Biochemist: The target is a minor capsid protein: MAIGKNFFSRMFGKLNIDRSGPGYSLKVSYEAFGKRLDKAQDALDAQVWQDIQRYMPMDTGTLIAETDTLNKSTRGEVYLYPPDSDYGHYQYEGELYVDPVYGKGAFYDPEYGYWSRPGVKKVPSGKPIFYGRESAEAHWDEAAEKNHAKSWLAVARRAMKGD

The starting minibinder is: SPSPSRIEGLFLILLLEEVAAKMKKKGKDPSEPEEAIAKARKEMKENGQASPKTFMKLFELAFLYDADD

Co-folded model of the target and the binder:
């Protein structure tokens, strides 16, 4: 279930409840709470994505830039890597995936840089990925939560109160 | 299917974790929110999001405990 714009407020806004009875008062209460949750979700998405970036690999910056583009165009969800990115998936899991024939994670060309055989599905090597960036680690959403969960909750609660 | 590429539902989980911590401090039984949180985190790890049923439980608890606070 994806959380889109105004998801919480829309979830309760379509109830047909007698406006003069206790059901109407309850529906209004749920709608008001849903609107507060929508505001909290918006603020949280932005802060979470900002904090996650520190823990992501940054060899060329392409992974972060592509993921940033996705996160600027969506709401209610925070992408950890582009959904169609094999590279993003391997980096997130932290296990070095290698060419099944040559046993390499990538080939190196002095002019082209790192590359992989097109169309070849890599296999897990059993080895961890070495991240060049000191703060980077696998499962960077979990790493960010470990270090930022209190500030995330504070941001969300502040937004929930209506700013 | 592969590991999820995105996360959802984090706010309700963080909110309920704080609720459960406050309940412990007051000597109240935190089992209900703790069980809901655990189920949601498992589903998020496996699927990138909580199921609709699990999500609605988180919402209900957040609403009830917000009303109590």
């Amino acid at each position: 279930m994806a959380i889109g714009k105004n998801f919480f407020s829309r979830m309760f806004g379509k109830l047909n409840i007698d406006r003069s009875g206790p059901g109407y008062s309850l529906k209004v209460s749920y709608e008001a709470f849903g609107k507060r949750l929508d505001k909290a979700q918006d603020a949280l998405d932005a802060q979470v994505w900002q904090d996650i970036q520190r823990y992501m690999p940054m060899d060329t910056g392409t992974l972060i830039a592509e993921t940033d583009t996705l996160n600027k165009s969506t709401r209610g969800e925070v992408y950890l890597y582009p959904p169609d990115s094999d590279y993003g998936h391997y980096q997130y899991e932290g296990e070095l995936y290698v060419d099944p024939v040559y046993g390499k994670g990538a080939f190196y060309d002095p002019e082209y840089g790192y590359w992989s055989r097109p169309g070849v599905k890599k296999v897990p090597s059993g080895k961890p990925i070495f991240y060049g960036r000191e703060s980077a680690e696998a499962h960077w959403d979990e790493a960010a939560e470990k270090n930022h969960a209190k500030s995330w909750l504070a941001v969300a609660r502040r937004a929930m109160k209506g700013d | 299917s592969p590991s999820p590429s995105r996360i959802e539902g984090l706010f309700l989980i963080l909110l309920l974790e704080e609720v459960a911590a406050k309940m412990k401090k007051k000597g109240k039984d935190p089992s209900e929110p703790e069980e809901a949180i655990a189920k949601a985190r498992k589903e998020m790890k496996e699927n990138g999001q909580a199921s609709p049923k699990t999500f609605m439980k988180l919402f209900e608890l957040a609403f009830l405990y917000d009303a109590d606070d």

Structural biologist: All structures and binding changes here are computed, not measured, and reflect how a prediction model rates each variant's interface.

Biochemist: In the binder's first helix, L14 rests against target W152. Is L14N predicted to be better, worse or the same for binding?

Structural biologist: Worse. The model can no longer place the binder reliably. A small polar amide is probably a poor substitute for leucine against a tryptophan ring.

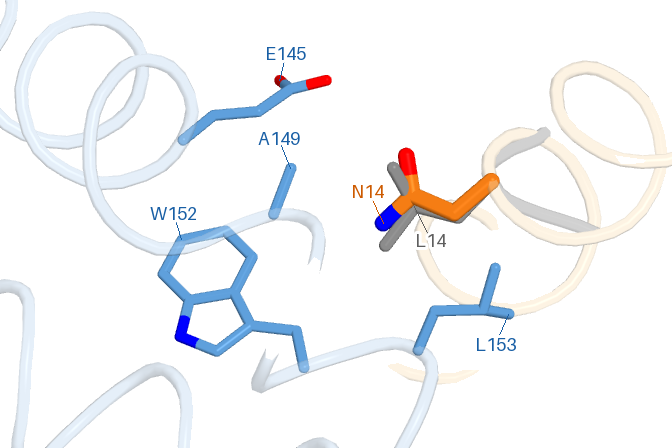
L14N overlaid on the parent pose near target W152 and L153, with the old side chain gray, the new one orange and target residues blue. These views use one predicted model apiece and draw its polar contacts as dashes; the text counts only contacts that most of the models share.

Biochemist: Binder F59, in the third helix, touches target F8, M11, Y30, F33 and L37. Is F59L expected to bind more tightly?

Structural biologist: No, predicted binding is essentially unchanged, so the parent sequence stays. Leucine reaches only target F8 and F12, while binder R6 trades its salt bridge with target E77 for bridges to D141 and E142. Such rearrangements may offset the smaller footprint.

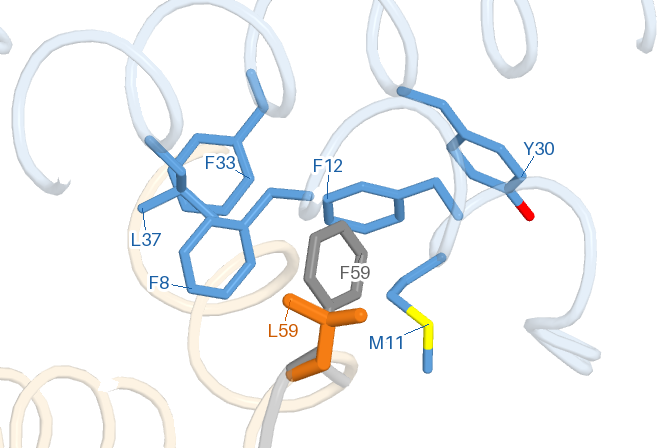
F59L among target F8, M11, F12, Y30, F33 and L37.

Biochemist: Binder E18, in the first helix, touches target L153 and forms a salt bridge with R157. Would you class E18Q's predicted effect as enhancing, neutral or detrimental?

Structural biologist: Detrimental, with no dependable docking arrangement. Glutamine keeps the size but loses the charge, suggesting that the attraction to R157 matters.

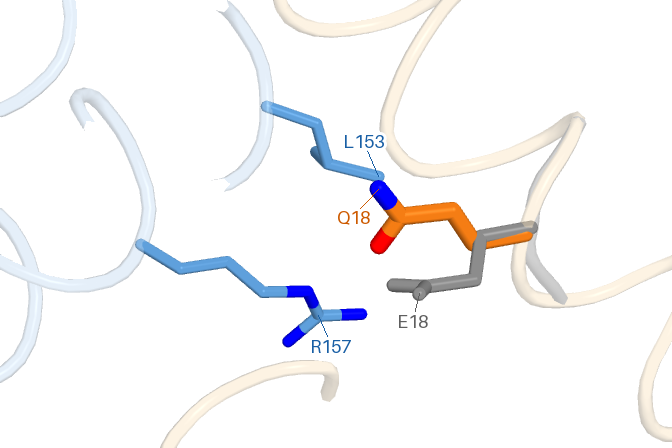
E18Q overlaid on the parent pose beside target L153 and R157.

Biochemist: Binder F55, in the third helix, lies against target F7 and F8. Does F55H improve or worsen predicted binding?

Structural biologist: Neither; it looks neutral and isn't kept. Histidine makes no consistent target contact, so those aromatic contacts seem dispensable in this sequence.

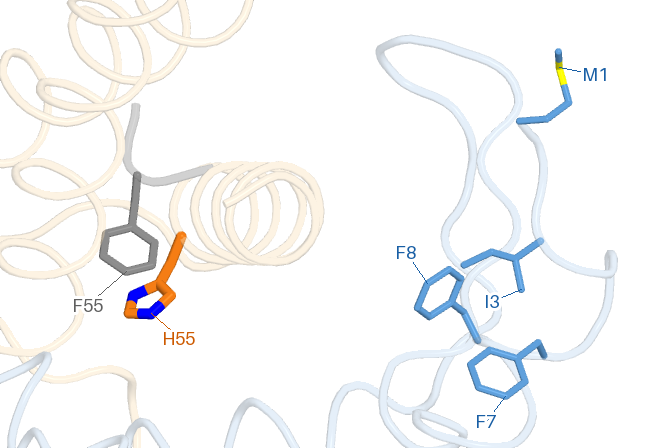
F55H near target F7 and F8.

Biochemist: Binder L10, in the first helix, also meets target W152. Does the model rate L10R better, worse or the same?

Structural biologist: Worse, and the binder's placement becomes uncertain. A long, charged side chain probably fits poorly where leucine covered the ring.

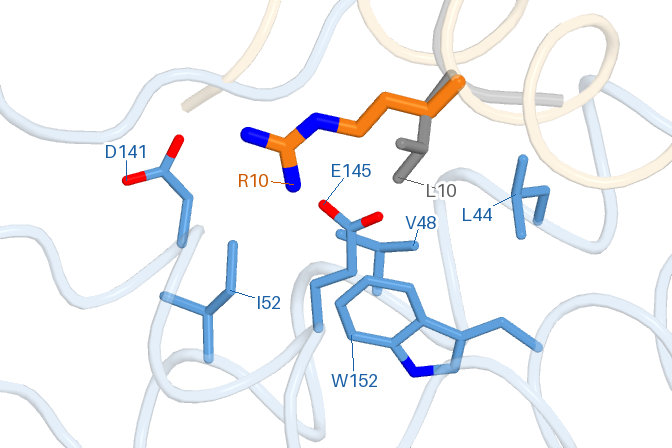
L10R overlaid on the parent pose near target L44, V48, E145 and W152.

Biochemist: Back to binder E18, beside target L153 and R157. Should E18D bind more tightly?

Structural biologist: Yes, it is predicted to bind much more tightly, and it becomes the parent sequence. Aspartate keeps both the L153 contact and the R157 salt bridge. Elsewhere, binder M56 gains target F12, binder L12 loses target L37, and binder R6 loses its bridge to target E77. The shorter acid may hold the charge pair in a better geometry, though the contacts alone don't explain so large a gain.

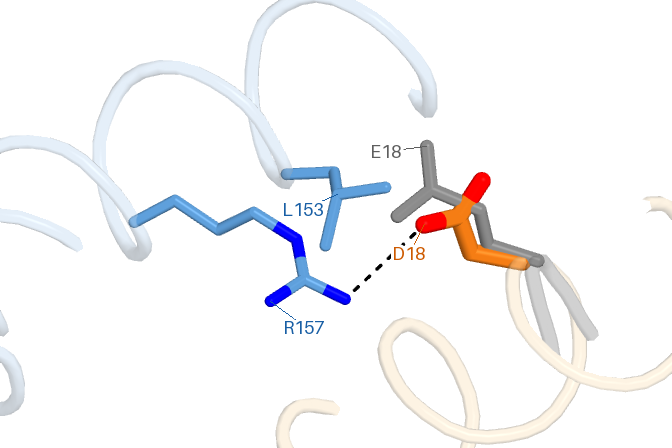
E18D beside target L153 and R157.

Biochemist: Next door, binder E17 sits near another negative charge, target E145. Is E17Q enhancing, neutral or detrimental for predicted affinity?

Structural biologist: Strongly detrimental. Glutamine has no lasting target contact and the binder shifts. Binder S5 forms backbone hydrogen bonds with target L80 and Y81, while binder I7 leaves target L44 and D45. Removing a repulsion might be expected to help, and the contacts don't reveal why it hurts.

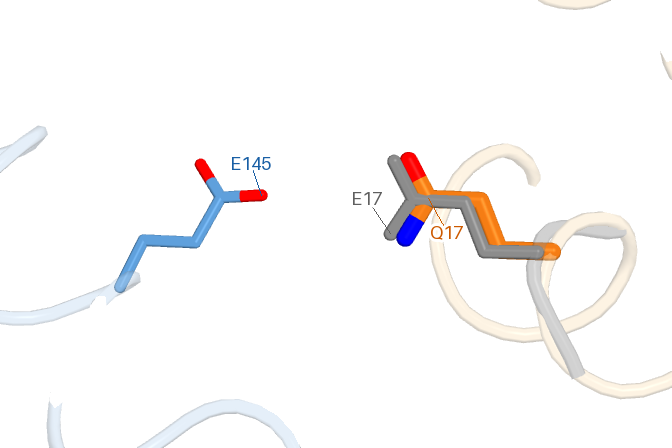
E17Q near target E145.

Biochemist: Binder E8, early in the first helix, touches target F7, F8 and Q41. Does the model expect E8Y to improve or worsen binding?

Structural biologist: Worsen it. Tyrosine touches only target I3. Binder F11 gains target L153 and R157, but both it and binder I7 lose target L44. The bulky ring may unseat the helix.

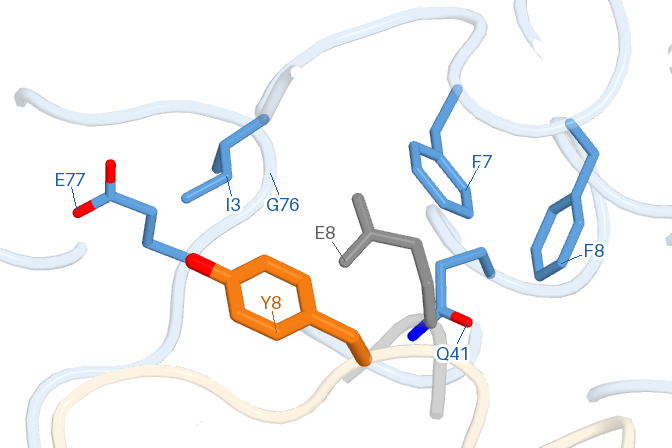
E8Y near target I3, F7, F8 and Q41.

Biochemist: What about L10Y, replacing the binder leucine against target W152? Better, worse or the same in the prediction?

Structural biologist: Far worse. Tyrosine still touches W152 and even adds a hydrogen bond to target E145. As with arginine, the larger, more polar side chain may fit less well than leucine, and an extra hydrogen bond doesn't compensate.

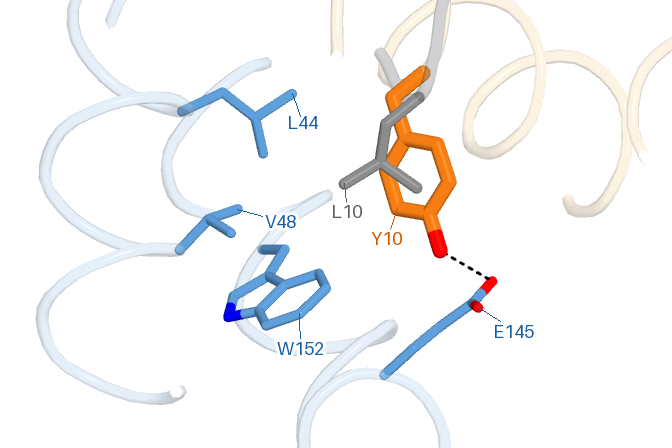
L10Y beside target E145 and W152.

Biochemist: Binder A50 lies in a loop, with no regular target contact. Is A50R predicted to bind more tightly?

Structural biologist: No, predicted binding is weaker. Arginine finds no partner either. Binder E8 loses target F7 and F8, while binder L10 and L12 each gain a contact. The effect looks indirect, and its cause is unclear.

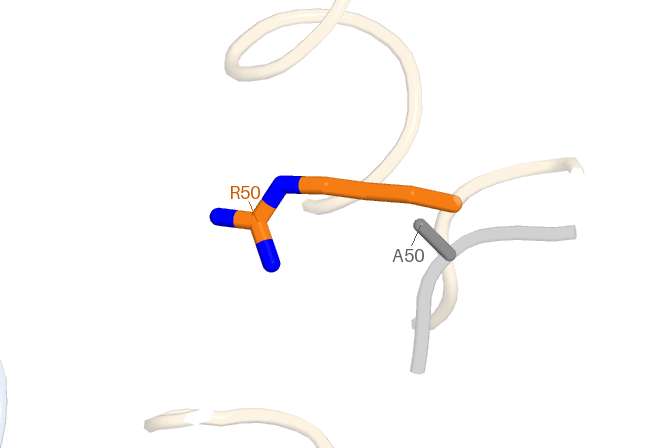
Close-up of A50R, with no target residue near enough to draw.

Biochemist: Binder S3, in the N-terminal loop, likewise has no stable partner on the target. How would you classify the computed effect of S3H?

Structural biologist: Detrimental. Histidine makes no lasting contact, while binder I7 loses target L44 and D45, and binder E8 loses target F7. The loop may influence how the start of the helix sits.

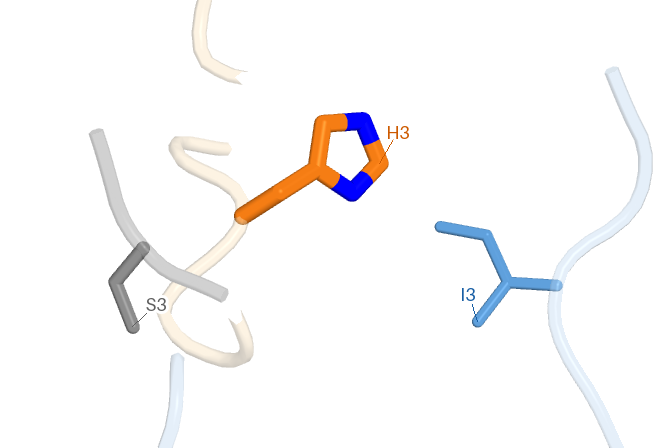
S3H near target I3, with the old binder overlaid on the new pose.

Biochemist: In the current parent sequence, binder F59 touches target F8, F12, Y30, F33, G34 and L37. Does F59I improve or worsen modelled binding?

Structural biologist: It worsens it greatly. Isoleucine retains only F8 and F12, and the binder moves, with its S3 now meeting target Y81, Y92 and E93. Leucine was tolerated with those same two contacts, so losing the ring isn't the whole explanation. Isoleucine's branching near the backbone may suit the helix poorly, or the changed parent sequence may matter.

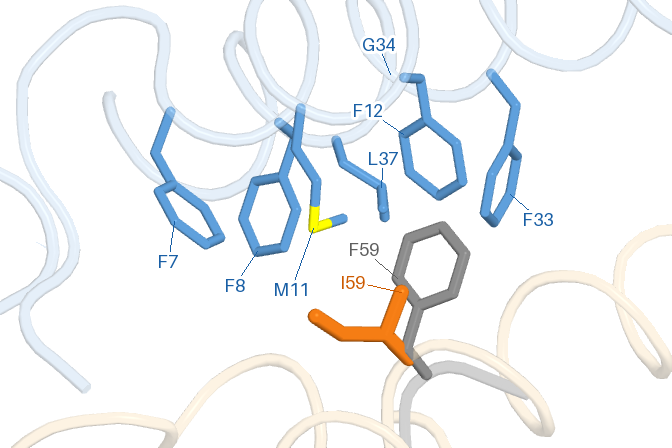
F59I among target F8, F12, F33 and L37.

Biochemist: Returning to binder S3, with no steady contact of its own, is S3P predicted to be better, worse or the same?

Structural biologist: Much worse. Proline gains no partner, and the binder shifts, bringing its S5 to target L80 and Y81. Binder I7 and E8 lose the contacts they lost with histidine. Perhaps small, flexible serine lets the N-terminus settle in a way neither replacement allows.

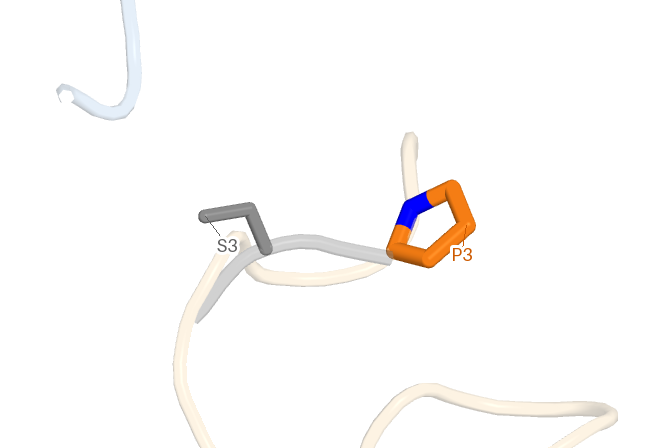
Close-up of S3P, with the old binder overlaid on the new pose.

Biochemist: Binder E60, in the third helix, leans on target Y30. Is tighter binding expected from E60G?

Structural biologist: No, predicted binding is far weaker. The Y30 contact goes, binder F55 loses target M11, and binder E8 loses target F7 and F8. Glycine removes the side chain and tends to loosen helices, and either could contribute.

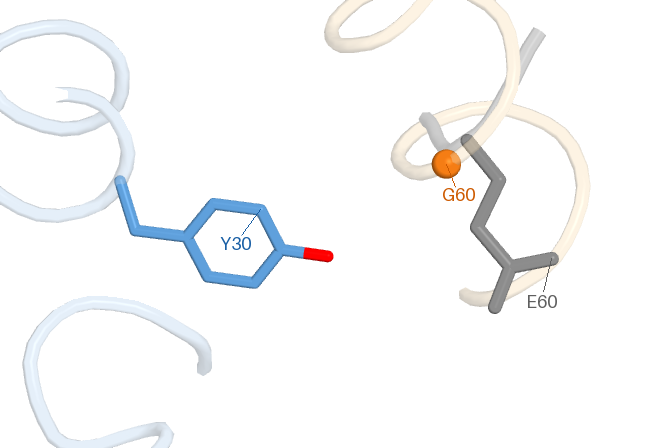
E60G beside target Y30.

Biochemist: At binder L10 again, against target W152, is L10Q modelled as enhancing, neutral or detrimental?

Structural biologist: Strongly detrimental, leaving no trustworthy placement. Glutamine is nearer leucine's size than arginine or tyrosine, so bulk alone is an unlikely explanation. Together, they suggest that this site prefers a compact, nonpolar side chain.

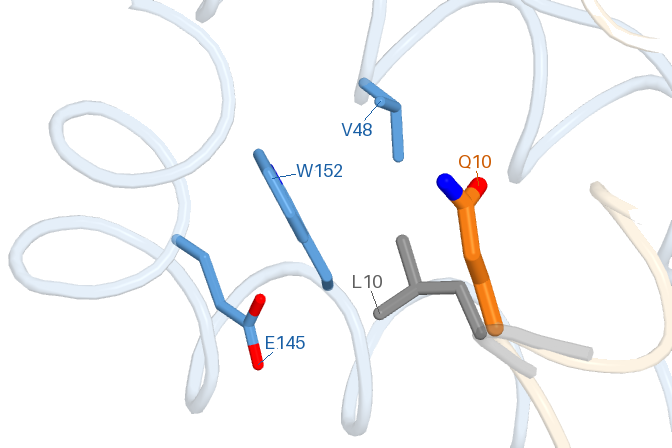
L10Q overlaid on the parent pose near target V48, E145 and W152.

Biochemist: Binder I7, near the start of the first helix, touches target L44, D45, G76, E77 and V78. Does I7Q improve or worsen predicted binding?

Structural biologist: It improves it, and joins E18D in the parent sequence. Glutamine still touches D45 and V78, and adds a hydrogen bond to D45 and another, involving backbone, with target Q41. This patch is partly polar, so an amide probably satisfies groups that isoleucine could only cover.

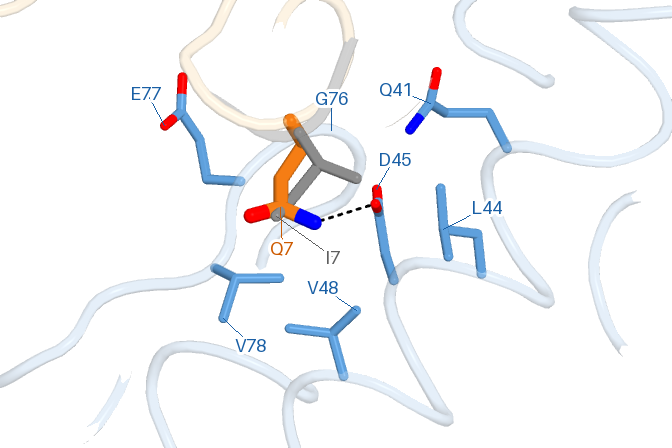
I7Q among target Q41, L44, D45 and V78.

Biochemist: Binder D66, late in the third helix, touches target F33 and pairs with R36. Is D66E computed to be better, worse or the same?

Structural biologist: About the same, so aspartate stays. Glutamate keeps F33 and bridges to target R157 instead of R36, apparently an even exchange.

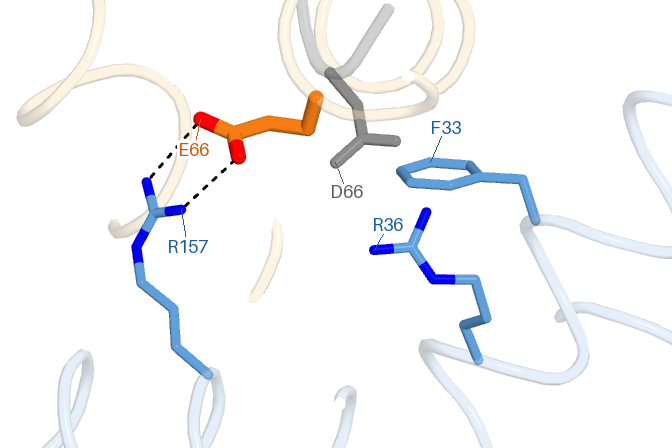
D66E near target F33, R36 and R157.

Biochemist: Binder F59 now contacts target F8, M11, F12, Y30, F33 and L37. Would F59N be expected to bind more tightly?

Structural biologist: No, binding is predicted to be far weaker, and the model cannot settle on a placement. A small polar amide probably cannot fill this hydrophobic pocket, where even isoleucine fell short.

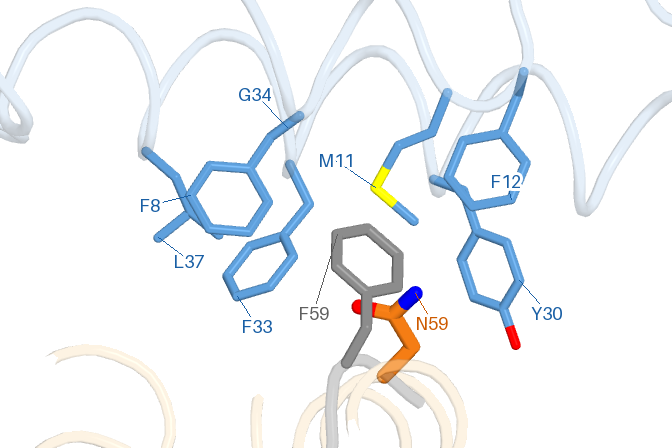
F59N overlaid on the parent pose among target F8, M11, F12, Y30, F33 and L37.

Biochemist: Binder R6, at the start of the first helix, hydrogen-bonds to the backbone of target V78, touches L80 and forms a salt bridge with D141. How would you class R6D's predicted effect?

Structural biologist: Strongly detrimental, with no reliable bound arrangement. Aspartate likely lacks the reach for those contacts and would repel D141.

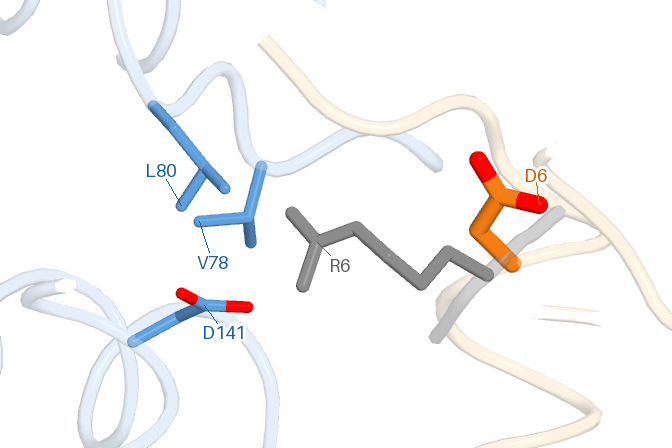
R6D overlaid on the parent pose near target V78, L80 and D141.

Biochemist: Which design comes out best overall?

Structural biologist: The one carrying I7Q/E18D, with a confidently modelled interface and far better predicted binding than the start: SPSPSRQEGLFLILLLEDVAAKMKKKGKDPSEPEEAIAKARKEMKENGQASPKTFMKLFELAFLYDADD

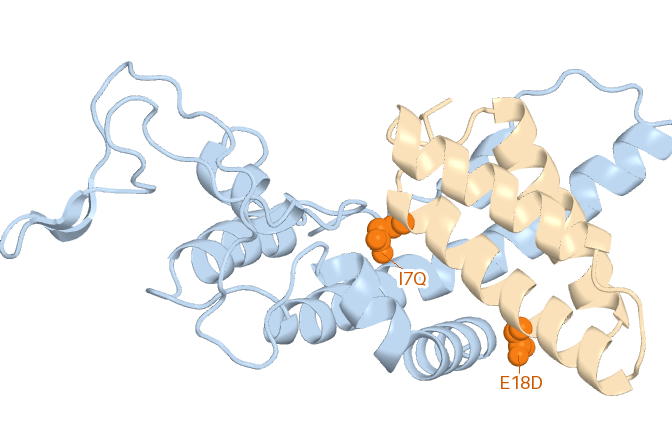
The final complex, with the target pale blue, the binder pale orange and the side chains that differ from the start as orange spheres.

Biochemist: So what does this target want from a binder?

Structural biologist: The predictions favor two hydrophobic patches with well-matched polar residues around them. On the first helix, that means leucines at binder positions 10 and 14 against target W152. Binder F11 also contacts target L37, A40, L44, A156 and M160, though it was never varied. On the third helix, binder F59 fills the pocket around target F8, F12, Y30 and F33. Leucine was tolerated there in the starting sequence, whereas isoleucine and asparagine were strongly disfavored in later ones.

Around those patches, the model prefers binder R6 toward target D141, glutamine at binder 7 toward target D45, and a short acid at binder 18 toward target R157. Either acid serves at binder 66, and binder 55 tolerated histidine.

The predictions argue against polar replacements for the two leucines, removing the charge at binder 17 or 18, reversing it at 6, tyrosine at 8 and glycine at 60. They also favor keeping binder S3 and A50, since edits there lowered predicted binding even without steady target contact.